Interviewer: The target is a FimD/PapC C-terminal domain-containing protein from Morganellaceae: MKKGYKLLITLKTPDNKEIPLGAKATMGGDTEYLVSNFNTLYFIADKEKGDIRVTWKQDGNMQQCIIRYDITGTLPTNGIYITKLNCQREI

The starting nanobody, numbered sequentially, is: QVQLVESGGGPVEAGGSLRLSCAASGRTSSIYTYAWFRQAPGKEREFLSVLYALYGSTSIADSVKGRFTMSRDPAKITVYLQMNGLKPEDTAVYYCAADSVIILNPERASYLFDDWGQGTQVTVSS

Predicted starting complex, target first:
Amino acid sequence: MKKGYKLLITLKTPDNKEIPLGAKATMGGDTEYLVSNFNTLYFIADKEKGDIRVTWKQDGNMQQCIIRYDITGTLPTNGIYITKLNCQREI
Amino acid sequence: QVQLVESGGGPVEAGGSLRLSCAASGRTSSIYTYAWFRQAPGKEREFLSVLYALYGSTSIADSVKGRFTMSRDPAKITVYLQMNGLKPEDTAVYYCAADSVIILNPERASYLFDDWGQGTQVTVSS
């Protein structure tokens, strides 16, 4: 039985604004991951595809984006999927 | 650094075919993701196809599925876009793009790619 898929994700926004350090990422389970410097997220996924919800507070308001990833047909580098993803805010 | 040069564009009659080429040079061993985009006058850049270099797996946009196919040569320094059943609506400048990491949702995120060619014009006459 296989373990998690280790994703190193650089989050990009269409307006190139930074996501605040400490933004939280989850797939709806108990485990939360934090966005670190340079919009970088290390995330361990249990499936090759899925939705990751990233949330943070900006000017007192909760913000979010949903990252839809699909790593099928790709290979990791030294056990890690090094990726870029569009973090587009949803209304 | 990586340089990309597109070729194979030009005039073609509706219903015809073209094969576009994208020749990569420089640090080509670092390329993980190739993609084709196009841009018609007055429109935003449109994603067409992505190829992940290690296994050569590809994905194609729904708008051109069944007509366009992306491939890579055996030497792995040139990628192609085969375009069949061309329509006047396919008239655009076609761009090759590349990146050193996995681009996970390229259809909405052309800005994610670090390396771009200068483009090749395709003009489809009715």
């Amino acid at each position: 039985m296989k373990k998690g898929y280790k994703l190193l994700i650089t989050l990009k926004t269409p307006d190139n604004k930074e996501i605040p350090l400490g933004a939280k990422a989850t797939m709806g389970g108990d485990t939360e991951y934090l966005v670190s410097n340079f919009n970088t997220l290390y995330f361990i996924a249990d499936k090759e595809k899925g939705d990751i919800r990233v949330t943070w507070k900006q000017d007192g308001n909760m913000q979010q984006c949903i990252i839809r990833y699909d790593i099928t047909g790709t290979l990791p580098t030294n056990g890690i999927y090094i990726t870029k993803l569009n973090c587009q805010r949803e209304i | 650094q990586v340089q990309l040069v597109e070729s194979g564009g030009g005039p073609v009659e509706a219903g015809g075919s073209l094969r576009l080429s994208c020749a990569a040079s420089g640090r080509t061993s670092s390329i993980y993701t190739y993609a084709w985009f196009r841009q018609a006058p007055g429109k935003e850049r449109e994603f067409l196809s992505v190829l992940y270099a290690l296994y050569g797996s590809t994905s194609i946009a729904d708008s051109v599925k069944g007509r366009f196919t992306m491939s890579r040569d055996p030497a792995k320094i040139t990628v192609y876009l085969q375009m069949n059943g061309l329509k006047p609506e396919d008239t655009a400048v076609y761009y090759c793009a590349a990146d050193s990491v996995i681009i996970l949702n390229p259809e909405r995120a052309s800005y994610l790619f670090d390396d771009w060619g200068q483009g090749t014009q395709v003009t489809v006459s009715s």

Designer: Every structure and outcome here comes from prediction rather than measurement.

Interviewer: The first step is I102V+L104I, in the binder's CDR3. What happens?

Designer: It ranks lower than the starting design, which remains the parent sequence. Originally, I102 rests against target T74, Y81 and T83, and L104 against I71, T83 and L85, while both form backbone hydrogen bonds with the target strand around K84. The edited binder cannot be placed reliably, so contacts don't explain the drop.

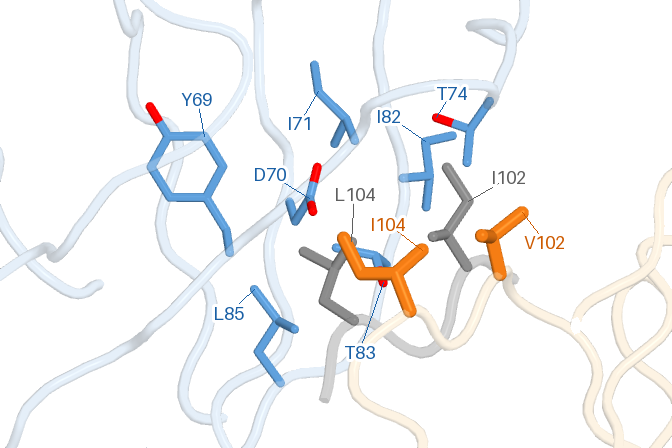
I102V+L104I, with old side chains gray, new ones orange, and target residues including I71, T74 and T83 blue. These views use one predicted model apiece and draw its polar contacts as dashes; the text follows the consensus of the predictions, so the two can differ.

Interviewer: What about I102L+N105G, also in CDR3?

Designer: That ranks far higher and becomes the parent sequence. L102 still touches target T74 and Y81 and pairs with the backbone of I82 and K84, but trades packing against T83 for a hydrogen bond from its own backbone. Position 105 leaves target L85 and N86 to pair with the backbone of D70, and binder P106 reaches target R68. Binder Y32 loses its contacts with target T74 and L75, and L104 its bond to target K84. Glycine's flexibility may let the loop settle differently, though neither edit can be credited alone.

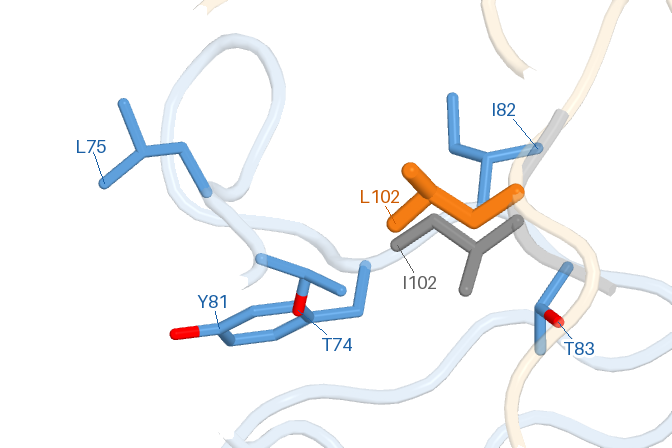
I102L beside target T74, Y81, I82 and T83.

Interviewer: And L102Q?

Designer: It ranks far lower, so leucine stays. Glutamine keeps the backbone bond to target T83 but loses the packing against T74 and Y81 and the pairing with I82 and K84. A polar amide probably suits those methyl and aromatic surfaces poorly.

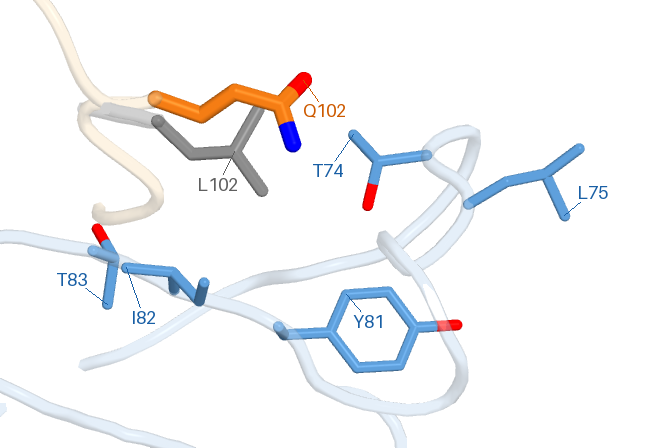
L102Q near target T74, Y81 and T83.

Interviewer: How does Y52T+L112W fare, spanning CDR2 and CDR3?

Designer: The pair ranks far lower and is dropped. In the parent sequence, Y52 lies against target T74, while L112 touches target K12 and hydrogen-bonds through its backbone to K84. One side chain shrinks and the other grows, but without a trustworthy model of the complex, the cause stays open.

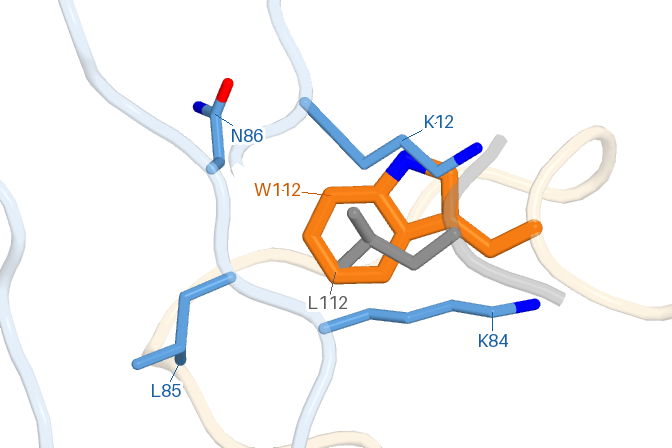
L112W with target K12, K84, L85 and N86.

Interviewer: What does Y111I do in CDR3?

Designer: This step ranks far lower, leaving the parent sequence unchanged. Tyrosine covers target K12, T13, P14 and N86 and hydrogen-bonds to N86, whereas isoleucine hardly reaches them. A short, branched side chain seems a poor substitute for a broad ring here.

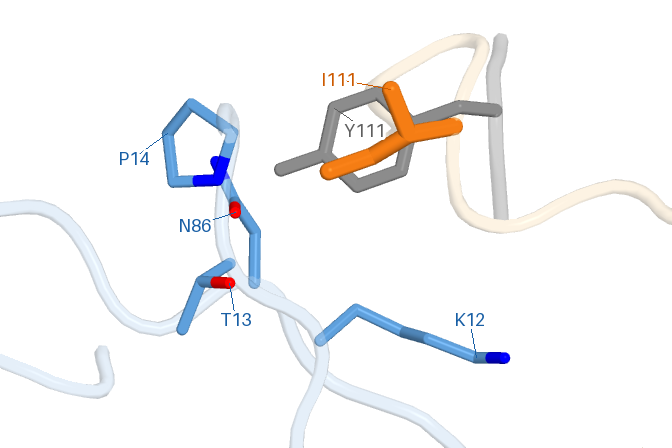
Y111I beside target K12, T13, P14 and N86.

Interviewer: Back at 102, what about L102W?

Designer: Tryptophan ranks far lower and is discarded. It finds a hydrogen bond to the backbone of target L75, but gives up leucine's contacts with T74 and Y81 and the pairing with I82 and K84. Its double ring may be too bulky to let the backbones align.

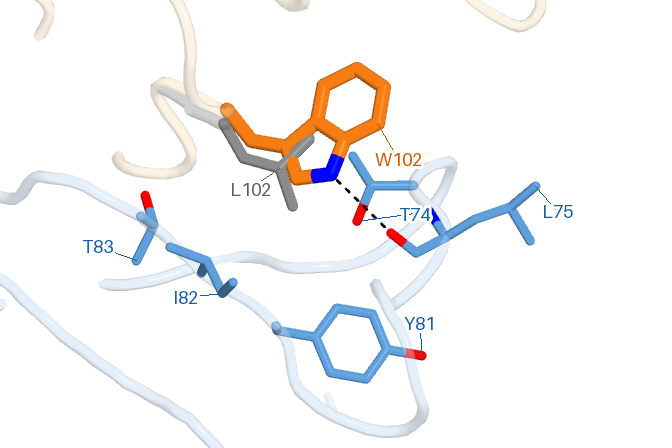
L102W among target T74, L75, Y81 and I82.

Interviewer: And Y111F?

Designer: It ranks higher and joins the parent sequence. Phenylalanine loses the hydrogen bond to target N86 yet still covers K12, T13, P14 and N86, and binder E107 gains a hydrogen bond to target Q88. Together with Y111I, this suggests that the ring matters and the hydroxyl is dispensable.

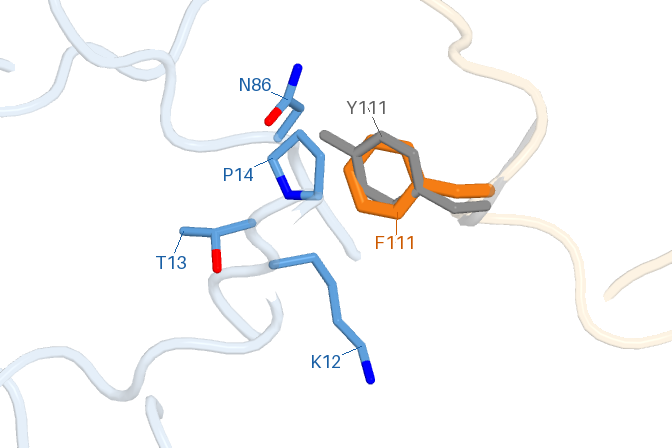
Y111F with target K12, T13, P14 and N86.

Interviewer: What comes of S57L+P106Y, in CDR2 and CDR3?

Designer: Together they rank far lower, and neither is kept. Leucine touches target G73 but cannot make serine's hydrogen bond to its backbone. Proline sits against target R68 and Y69, while tyrosine contacts R68 and D70 and pairs with the R68 backbone. Binder L102 also loses target Y81 and I82. Removing proline's rigidity might unsettle the loop, but the two effects aren't separated.

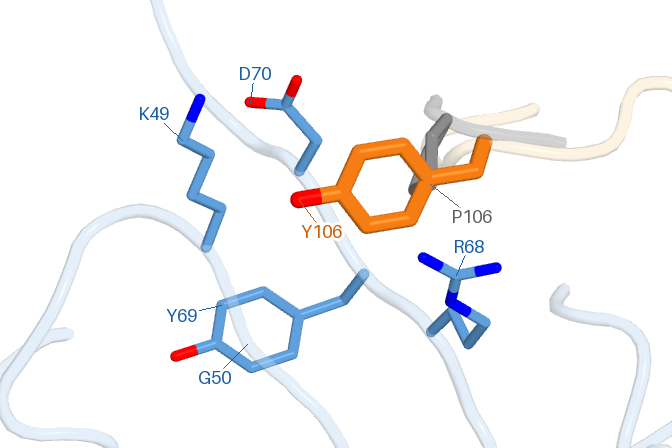
P106Y near target R68, Y69 and D70.

Interviewer: And S57Y alone?

Designer: It ranks lower, so serine remains. Tyrosine likewise replaces the hydrogen bond to target G73 with simple packing, and binder L102 slips off target Y81. That loop backbone may prefer a small polar partner to extra bulk.

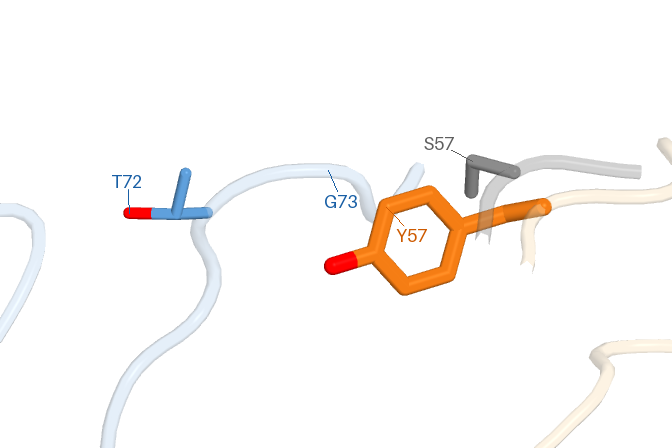
S57Y beside target T72 and G73.

Interviewer: How does L102P compare?

Designer: Proline ranks lower than the parent sequence and is set aside. Of leucine's contacts, only the backbone bond to target T83 survives. Proline has no backbone NH to donate and restricts the chain's shape, which plausibly breaks the pairing with target I82 and K84.

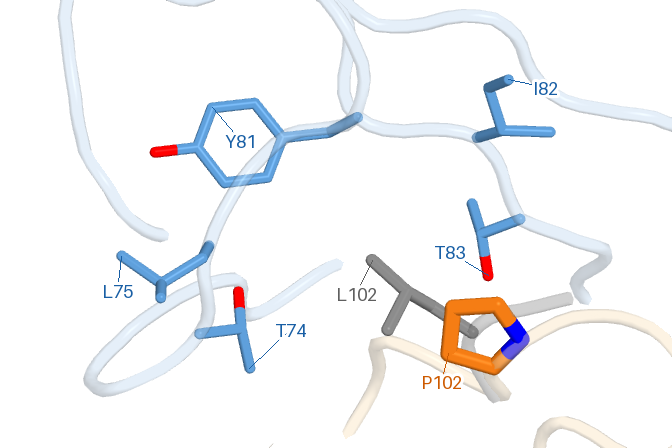
L102P with target T74, Y81, I82 and T83.

Interviewer: What about Y55T, in CDR2?

Designer: This edit ranks higher and is carried forward. Tyrosine touches only target L75, whereas threonine contacts T74 and L75 and hydrogen-bonds to the G73 backbone, a bond that binder S57 gives up. Its compact shape, offering both methyl and hydroxyl, appears to fit this loop more closely.

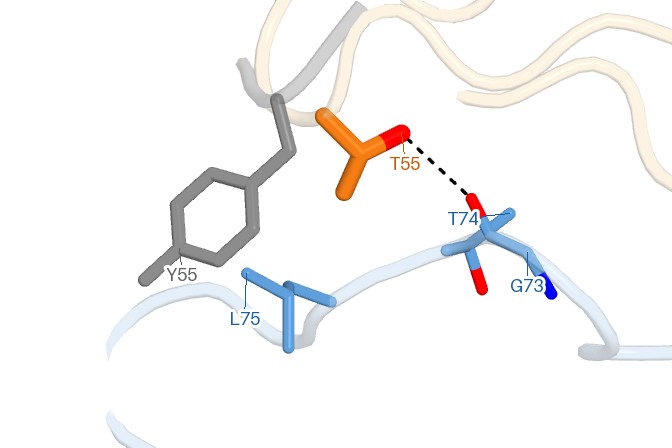
Y55T alongside target G73, T74 and L75.

Interviewer: And T55L+L102Y?

Designer: The combination ranks lower, so the parent sequence stands. L55 keeps the contacts with target T74 and L75 but has no hydroxyl for G73, which bonds to binder S57 again. Y102 preserves the strand pairing and reaches target L75, but leaves Y81. Either loss could account for the result.

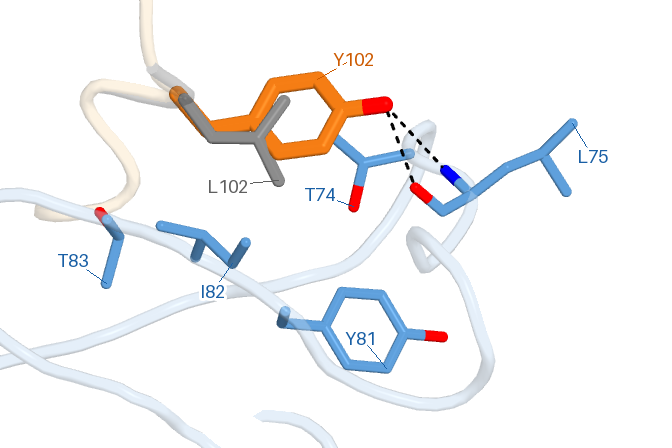
L102Y near target T74, L75 and Y81.

Interviewer: What happens with D114M, late in CDR3?

Designer: It ranks about the same, and aspartate stays. The salt bridge to target K84 disappears, and methionine only grazes that lysine. The charge pair apparently adds little, perhaps because binder D99 also pairs with K84.

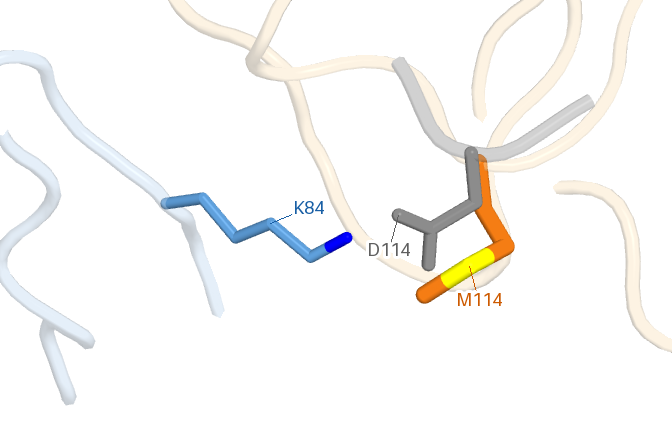
D114M beside target K84.

Interviewer: And G105Y?

Designer: That step ranks far lower, so glycine is retained. Tyrosine leans on target R68 and loses the backbone pairing with D70. Binder P106 comes away from target R68 and Y69, and binder E107 loses its bond to target Q88. The added ring seems to displace its neighbors.

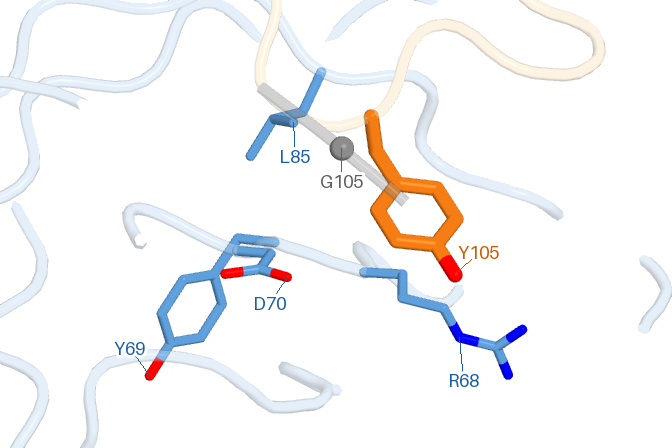
G105Y with target R68, Y69 and D70.

Interviewer: How about Y32K+G105K, in CDR1 and CDR3?

Designer: They rank lower and aren't adopted. Position 32 scarcely meets target T77 with either side chain. K105 spreads across target R68, Y69 and L85, but the D70 pairing goes, along with the same contacts of binder P106 and E107. The resemblance to G105Y points toward position 105, although Y32K may contribute.

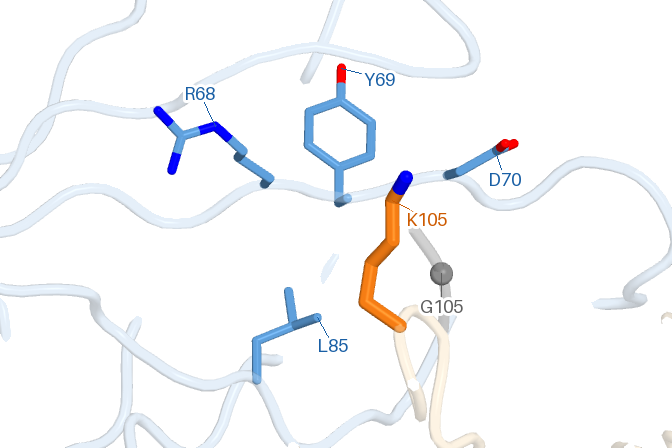
G105K near target R68, Y69, D70 and L85.

Interviewer: And D114R?

Designer: The ranking is essentially unchanged, as is the parent sequence. Arginine loses the salt bridge and makes little contact with target K84. Since even a reversed charge is tolerated, this position looks peripheral.

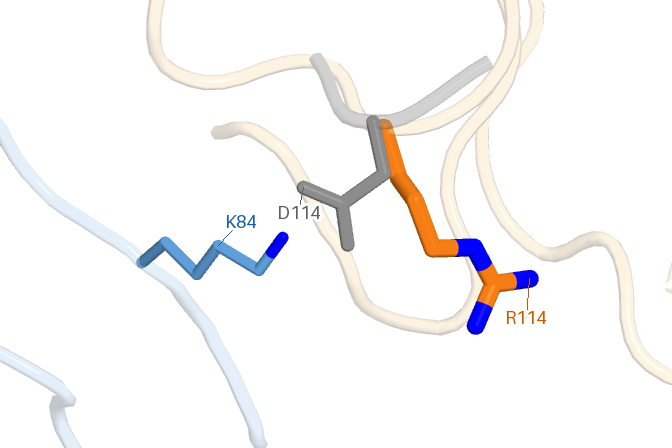
D114R alongside target K84.

Interviewer: Which design comes out best overall?

Designer: The one carrying Y55T+I102L+N105G+Y111F, which ranks far higher than the start and has a confidently predicted interface: QVQLVESGGGPVEAGGSLRLSCAASGRTSSIYTYAWFRQAPGKEREFLSVLYALTGSTSIADSVKGRFTMSRDPAKITVYLQMNGLKPEDTAVYYCAADSVLILGPERASFLFDDWGQGTQVTVSS

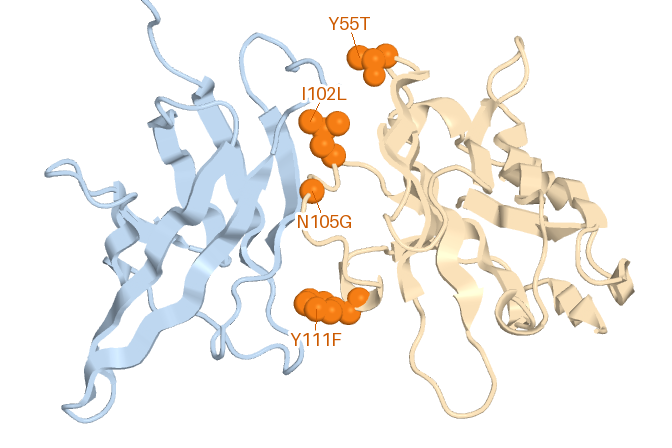
The whole final complex, with the target pale blue, the binder pale orange, and side chains that differ from the start as orange spheres.

Interviewer: So what does this target want from a binder?

Designer: The predictions favor a CDR3 whose residues 101 to 104 lie along the target strand around I82 to K84. Leucine suits binder position 102, preserving backbone pairing while touching target T74 and Y81; glutamine, tryptophan and proline there are disfavored. Glycine at 105 pairs with target D70 and seems to leave room for binder P106 against target R68 and Y69, so large side chains at 105 are best avoided.

They also favor an aromatic ring at binder 111, preferably phenylalanine, over target K12, T13, P14 and N86. In CDR2, they prefer a small hydroxyl-bearing residue bonded to the backbone of target G73, as threonine at 55 provides, and disfavor bulk at 57. Binder position 114 tolerates an acidic, neutral or basic side chain, so its salt bridge appears optional.